Q: The target is a DUF7344 domain-containing protein from unclassified Haladaptatus: MNSNSTLRDEGTDMTAFDLSSPEMASVVTDWRRRAVLTYLRDNGAVQLSELASHLARKKANEEGRGPTRSDERRTRVTLHHVDVPFLADAGMVTYDTVSRIVTPTPTVDRLGAPFFTTG

The starting minibinder is: SLLDEGLSVREQLEILRDYFREELEETADIPDEPFDGEHEARIFERLASGGPLRILEPLVRGARQGAGQLKAFIRAALAAIEAELAR

Structure prediction before any mutation:
């Protein structure tokens, strides 16, 4: 739900992916962050704009409408300034702000099926 | 900084203003939550591009002054963004 829940160092031992921790729960419940990690698991390193297009389309589908260029633009800005930095600080991605490439870290592979299945 | 579509700083602030307005609305019925504002401030400081936190500087100040409450941070960030847009 809330995208600004506490972040912490996610690159360390197995406790970084304990779904019972408050910090990990915040990551797993944010729809944009889950959608980003799911997309990266399936596609590898991608451009920020590709993530933005994907998320904007996903949200528009859920709202029963088509995505617009304005949707994609707004999504790109929020990903760049908020979501991608949070995931990078959590150790889930690396982000090259010059090339705008977002790359999943090996940590994403350790999340396992419970993270990627809807309950 | 400018993104691929050449968005100005003002346009990016308007987008962030709308984002934080939506966040505040989505949490209106939920009690305020603990928030580690110093941790978030450090994240924003590390991730600013093009020098000192040009777009995120209001968020850094709000996070440090939000008294450890998430909605207080969101309100402070939104107020700072709106003040900058009013210039």
């Amino acid at each position: 739900m809330n995208s600004n829940s506490t972040l912490r160092d996610e690159g360390t031992d197995m406790t970084a992916f304990d779904l019972s921790s408050p910090e990990m729960a915040s990551v797993v419940t944010d729809w944009r962050r889950r959608a980003v990690l799911t997309y990266l698991r399936d596609n590898g390193a991608v451009q920020l704009s590709e993530l933005a297009s994907h998320l904007a389309r996903k949200k528009a589908n859920e709202e029963g409408r088509g995505p617009t260029r304005s949707d994609e633009r707004r999504t790109r800005v929020t990903l760049h300034h908020v979501d991608v930095p949070f995931l990078a600080d959590a150790g889930m991605v690396t982000y090259d702000t010059v090339s705008r490439i977002v790359t999943p870290t090996p940590t994403v592979d350790r999340l396992g099926a419970p993270f990627f299945t809807t309950g | 900084s400018l993104l691929d579509e050449g968005l100005s700083v003002r346009e990016q602030l308007e987008i962030l203003r709308d984002y934080f307005r939506e966040e505040l609305e989505e949490t209106a019925d939920i009690p305020d939550e603990p928030f580690d504002g110093e941790h978030e401030a450090r994240i924003f400081e590390r991730l600013a591009s093009g020098g000192p936190l040009r777009i995120l500087e209001p968020l850094v100040r709000g996070a440090r002054q939000g008294a450890g409450q998430l909605k207080a941070f969101i309100r402070a960030a939104l107020a700072a963004i709106e003040a900058e847009l009013a210039r």

A: All the structures and outcomes here are computed predictions, not measurements.

Q: Rank the Y19I, L47V, I74A mutant against the starting design: which is predicted to bind more strongly?

A: The starting design, which remains the parent. Binder Tyr19 rests against target Arg32, Thr78 and Val82, while Leu47 and Ile74 make no regular contact. The mutant cannot be placed reliably. Losing the broad aromatic ring may matter, but so may shrinking the other side chains.

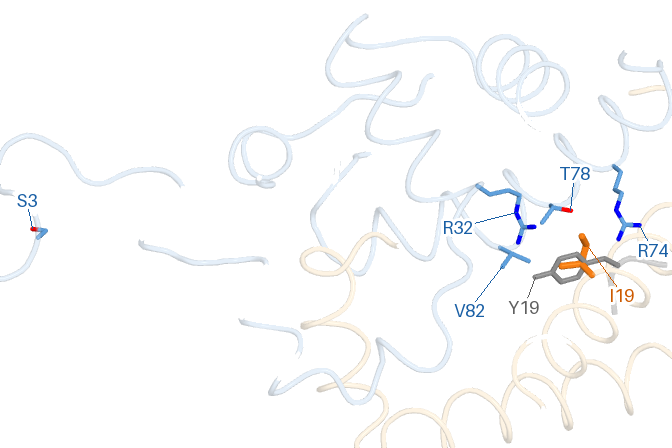
Y19I, with the old side chain gray, the new one orange, and target residues including Arg32, Thr78 and Val82 blue. These views use one predicted model apiece and draw its polar contacts as dashes; the text goes by what most predictions agree on, which may be fewer bonds.

Q: In what direction, if any, would I15V with I43E move predicted binding?

A: Upward, so this becomes the parent. In helix 1, the smaller Val15 still meets target Arg74 and Val77. In helix 2, Glu43 gives up isoleucine's contact with target Phe86. The binder shifts: its Val60 now covers Phe86, and its Arg64 replaces Arg46 in pairing with target Asp89. Neither substitution can be credited separately.

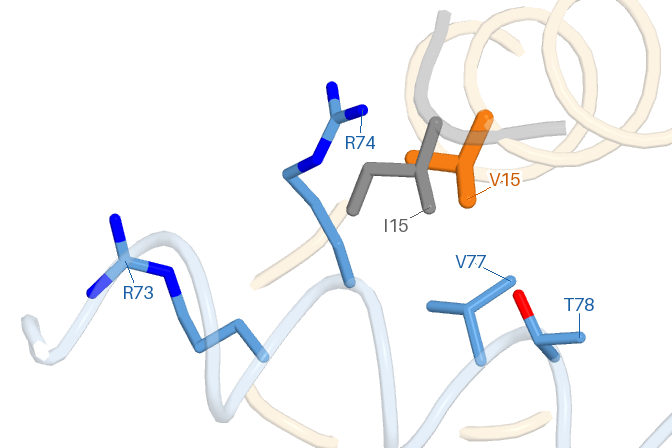
I15V beside target Arg73, Arg74, Val77 and Thr78.

Q: By your best estimate, does L2R with L53Y strengthen, weaken or preserve binding?

A: Weakens, by this estimate. In the parent, binder Leu2's backbone hydrogen-bonds to target Arg100, and Leu53, in helix 3, lies against target His81. The mutant has no dependable placement. Charge repulsion near Arg100 or a poorly fitting tyrosine could be responsible.

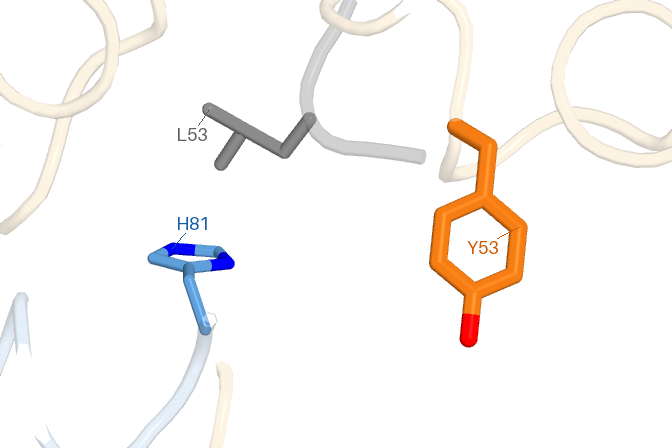
L53Y near target His81, with the mutant overlaid on the parent's pose.

Q: Is the V15I, E26R, L59V mutant predicted to bind more tightly than the parent?

A: No, binding looks essentially unchanged, and the parent stays. The binder sits differently, yet Ile15 meets target Arg74 and Val77 just as valine does. Binder residue 26 goes from grazing target Asn4 to grazing Asp30, and residue 59 has no regular contact either way.

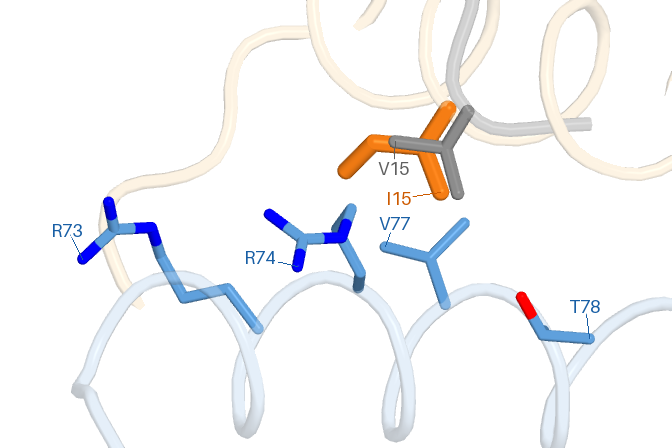
V15I beside target Arg73, Arg74, Val77 and Thr78.

Q: I need a binder at least as good as the parent. Does E5Y clear that bar?

A: No, it is predicted to fall short. Glu5, in the binder's opening loop, forms salt bridges with target Arg76 and Arg100. Uncharged tyrosine replaces neither, and the binder moves, bringing its Glu40 close to the similarly charged target Asp89.

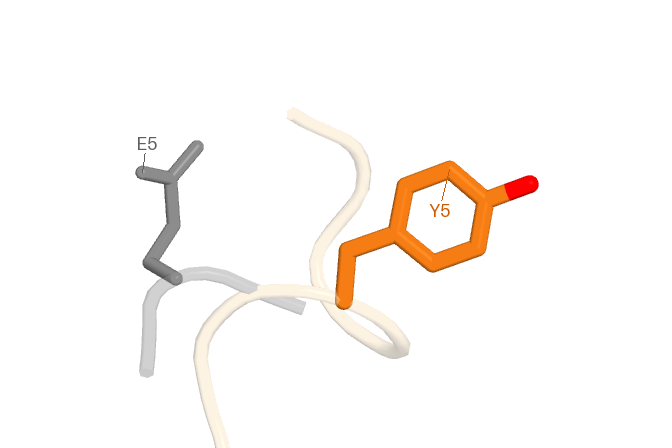
E5Y, with the parent overlaid on the new pose and no target residue near enough to show.

Q: Which ranks higher for predicted binding, the parent or L3E with L53F?

A: Neither; they look equivalent, so the parent is kept. Binder Leu3 nestles among target Arg76, Val77, His80 and Arg100, contacts that glutamate loses. In a different pose, Phe53 leaves target His81 for His80 and Thr97, which may offset the loss.

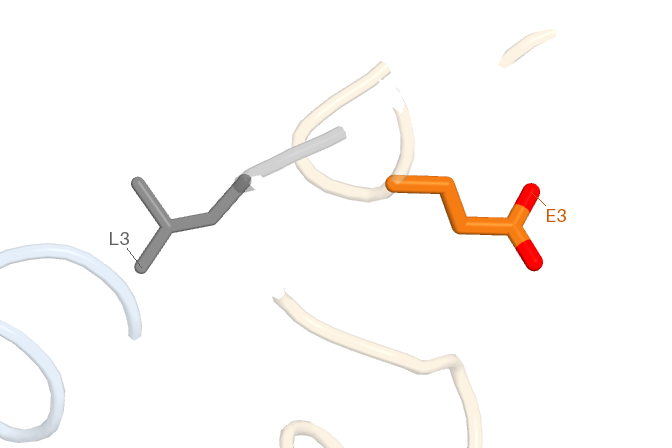
L3E, with the parent overlaid on the new pose and no target residue in range.

Q: Which way would E5S move predicted binding?

A: Downward. Serine also forfeits the salt bridges to target Arg76 and Arg100, and the shifted binder loses its Arg64 pairing with target Asp89. Since small and large neutral replacements both cost something, glutamate's charge is probably what counts.

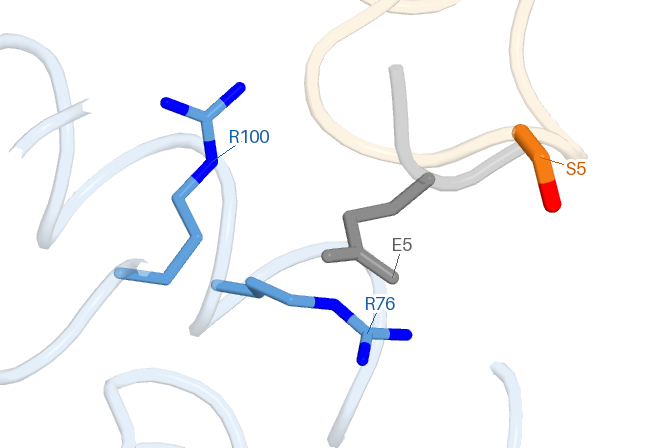
E5S beside target Arg76 and Arg100.

Q: What is your estimate for H39K: stronger, weaker or preserved binding?

A: Much stronger, by this estimate, making it the parent. Neither histidine nor lysine at this helix 2 position holds onto the target, so the benefit seems indirect. The pose adjusts: binder Ser1's backbone switches from target His80 to Arg100, and Leu2 settles against target Val77 and His80 while Leu3 leaves Arg76 and Val77. The contacts do not explain why lysine prompts this.

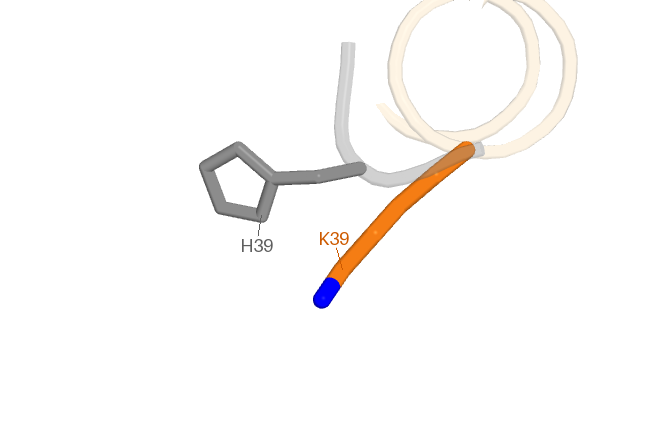
H39K, with the earlier binder overlaid on the new pose and no target residue close enough to draw.

Q: Does L7F with L53F bind more tightly than the parent in the model?

A: No; predicted binding is far weaker. The binder's loop residue 7 extends its reach from target Arg73 to Arg76 and Val77 as well. However, Phe53 loses target His81, and binder Leu59 and Val60 come off target Phe86. The loosening of helix 3 may outweigh the loop's gain.

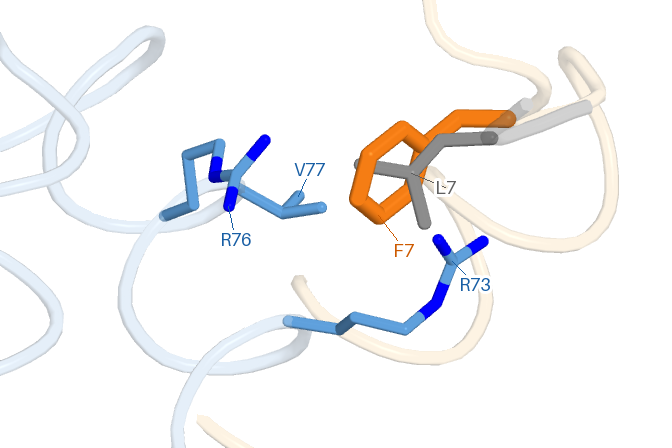
L7F beside target Arg73, Arg76 and Val77.

Q: Does E26R alone at least match the parent?

A: No, it is predicted to fall far short. Binder Glu26 has no regular partner, and arginine only brushes target Thr29 and Asp30. The binder shifts, breaking its Glu5 salt bridge to target Arg76 and its Asp18 bridge to Arg74. The cost seems to come from that movement.

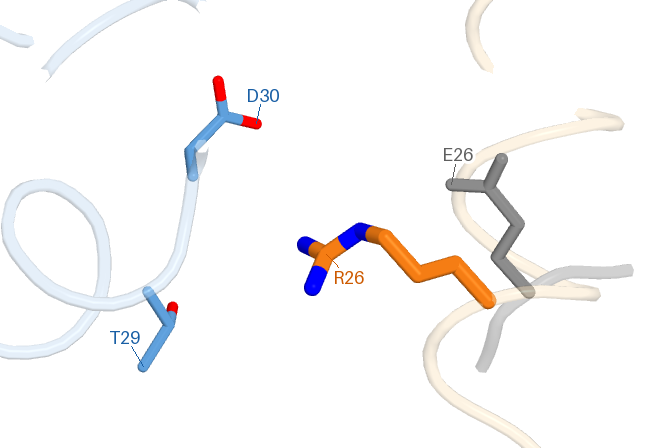
E26R near target Thr29 and Asp30.

Q: Rank L53T against the parent: which should bind more strongly?

A: The parent, by a large predicted margin. Threonine is shorter and more polar than leucine, and loses the contact with target His81. The binder's opening loop also slips, with Ser1 releasing target Arg100 and Leu3 displacing Leu2. Leucine's fit against His81 may help set the whole pose.

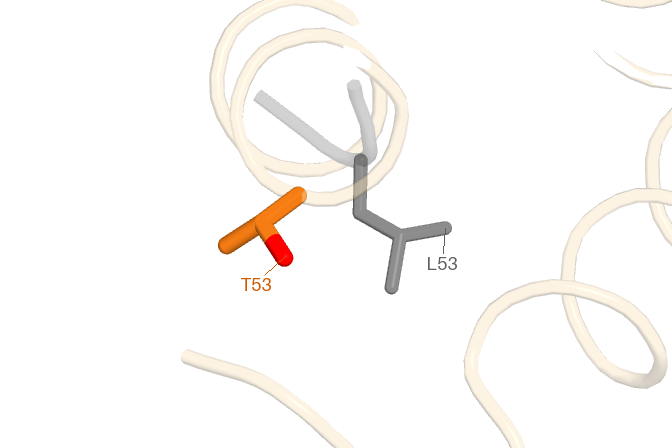
L53T, with the parent overlaid on the new pose and no target residue within drawing range.

Q: In what direction would D18S with L53F move predicted binding?

A: Sharply downward. The substitutions remove binder Asp18's salt bridge to target Arg74 and replace the leucine lying against target His81. No trustworthy arrangement emerges, and either change could be the cause.

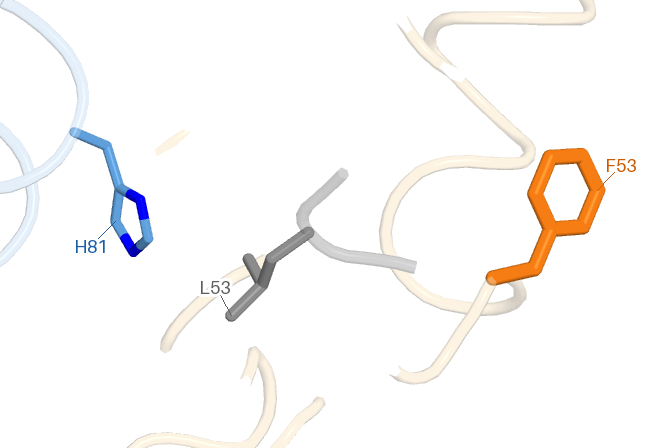
L53F near target His81, with the mutant superimposed on the parent's pose.

Q: Would you estimate that L7F, E26R and G50E together strengthen, weaken or preserve binding?

A: They strengthen it, by this estimate, and all carry forward. Binder Phe7 spreads across target Arg73, Arg76 and Val77, where leucine reaches only Arg73. Nearby, binder Asp4 gains a salt bridge to target Arg100, and Gly6's backbone hydrogen-bonds to Arg73. Arg26 merely skims target Asp30, and residue 50 stays unengaged. The ring, this time with Leu53 intact, is a plausible contributor but is not isolated. Since E26R alone is costly, context evidently matters.

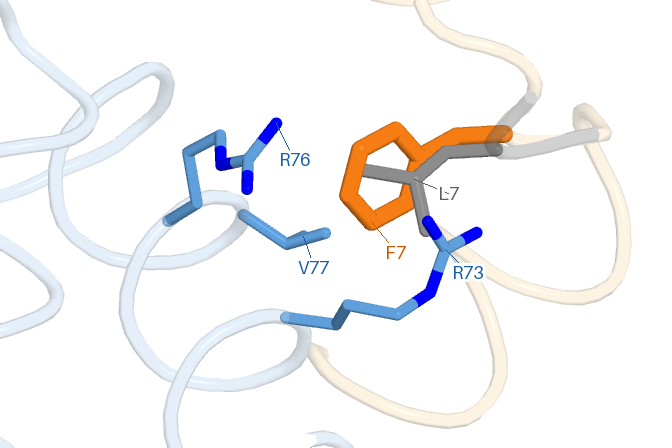
L7F against target Arg73, Arg76 and Val77.

Q: Is A63M expected to bind more tightly than the parent?

A: No; predicted binding is weaker. Binder Ala63, in helix 3, sits against target Phe86. Methionine keeps that contact and reaches target Val82, but binder Val60 loses Phe86. The longer side chain may crowd an already snug patch.

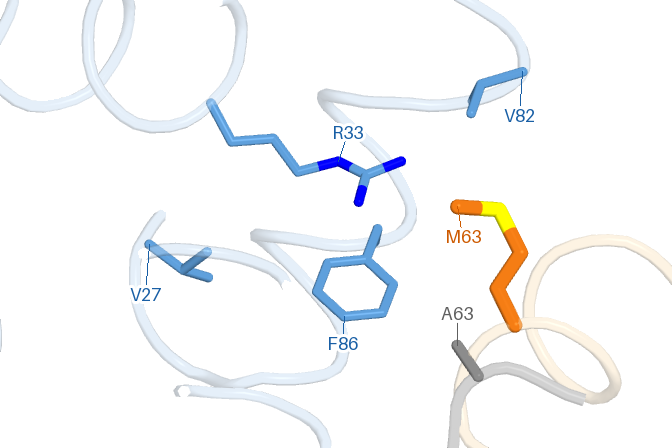
A63M among target Val27, Arg33, Val82 and Phe86.

Q: Is E11Q at least as good as the parent?

A: Yes, it is predicted to match it, though it is not adopted. In helix 1, glutamine loses glutamate's salt bridge to target Arg73, and binder Gly6's hydrogen bond to that residue goes too. Binder Arg64 picks up contact with target Glu23. The bridge therefore seems dispensable, or its loss is compensated.

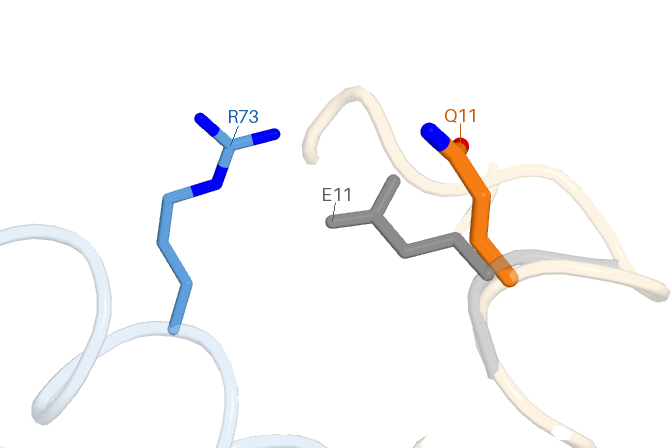
E11Q beside target Arg73.

Q: Which is predicted to bind more strongly, V9P with F44H or the parent?

A: The parent, by far. Neither binder position engages the target before or after, yet binder Phe20 loses target Val82, and Leu59 and Val60 lose target Phe86. Proline in helix 1 or a more polar residue in helix 2 might disturb the fold supporting those contacts.

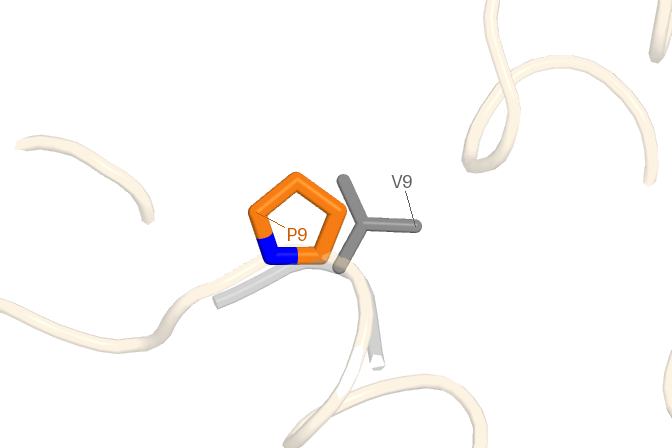
V9P, with no target residue near enough to appear.

Q: Which design is best overall?

A: The one carrying L7F, I15V, E26R, H39K, I43E and G50E. It has a confidently modelled interface and is predicted to bind far better than the start: SLLDEGFSVREQLEVLRDYFREELERTADIPDEPFDGEKEAREFERLASEGPLRILEPLVRGARQGAGQLKAFIRAALAAIEAELAR

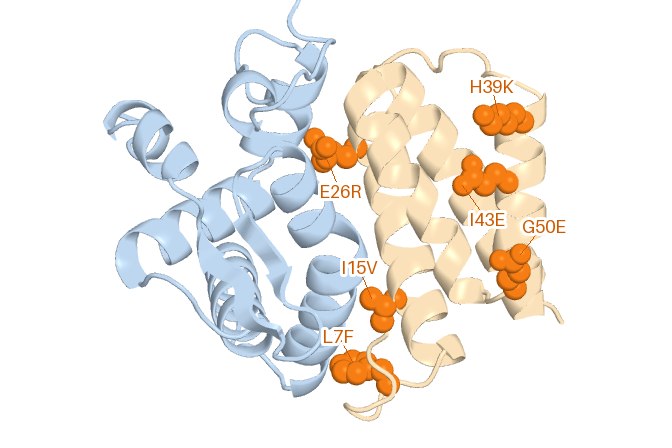
The final complex, with the target pale blue, the binder pale orange and side chains that differ from the start as orange spheres.

Q: What does this target want from a binder?

A: The predictions favor acidic side chains facing its arginines, surrounding a largely hydrophobic contact surface. Binder Glu5, pairing with target Arg76 and Arg100, has the clearest support. Asp4 and Asp18 add bridges to target Arg100 and Arg74, whereas Glu11's charge seems optional.

Along the target helix bearing Val77 and His81, the models favor binder Leu2, an aromatic Phe7, valine or isoleucine at 15, and leucine at 53. Binder Gln12 hydrogen-bonds to His81, and Tyr19 to target Arg32 and Arg33. Around target Phe86, they favor binder Leu59, Val60 and a small Ala63, with Arg64 pairing with target Asp89.

They argue against neutralizing Glu5, replacing Leu53 or enlarging Ala63. Positions with little direct contact also need care, since substitutions at binder residues 26 and 39 shift the pose and greatly change predicted binding.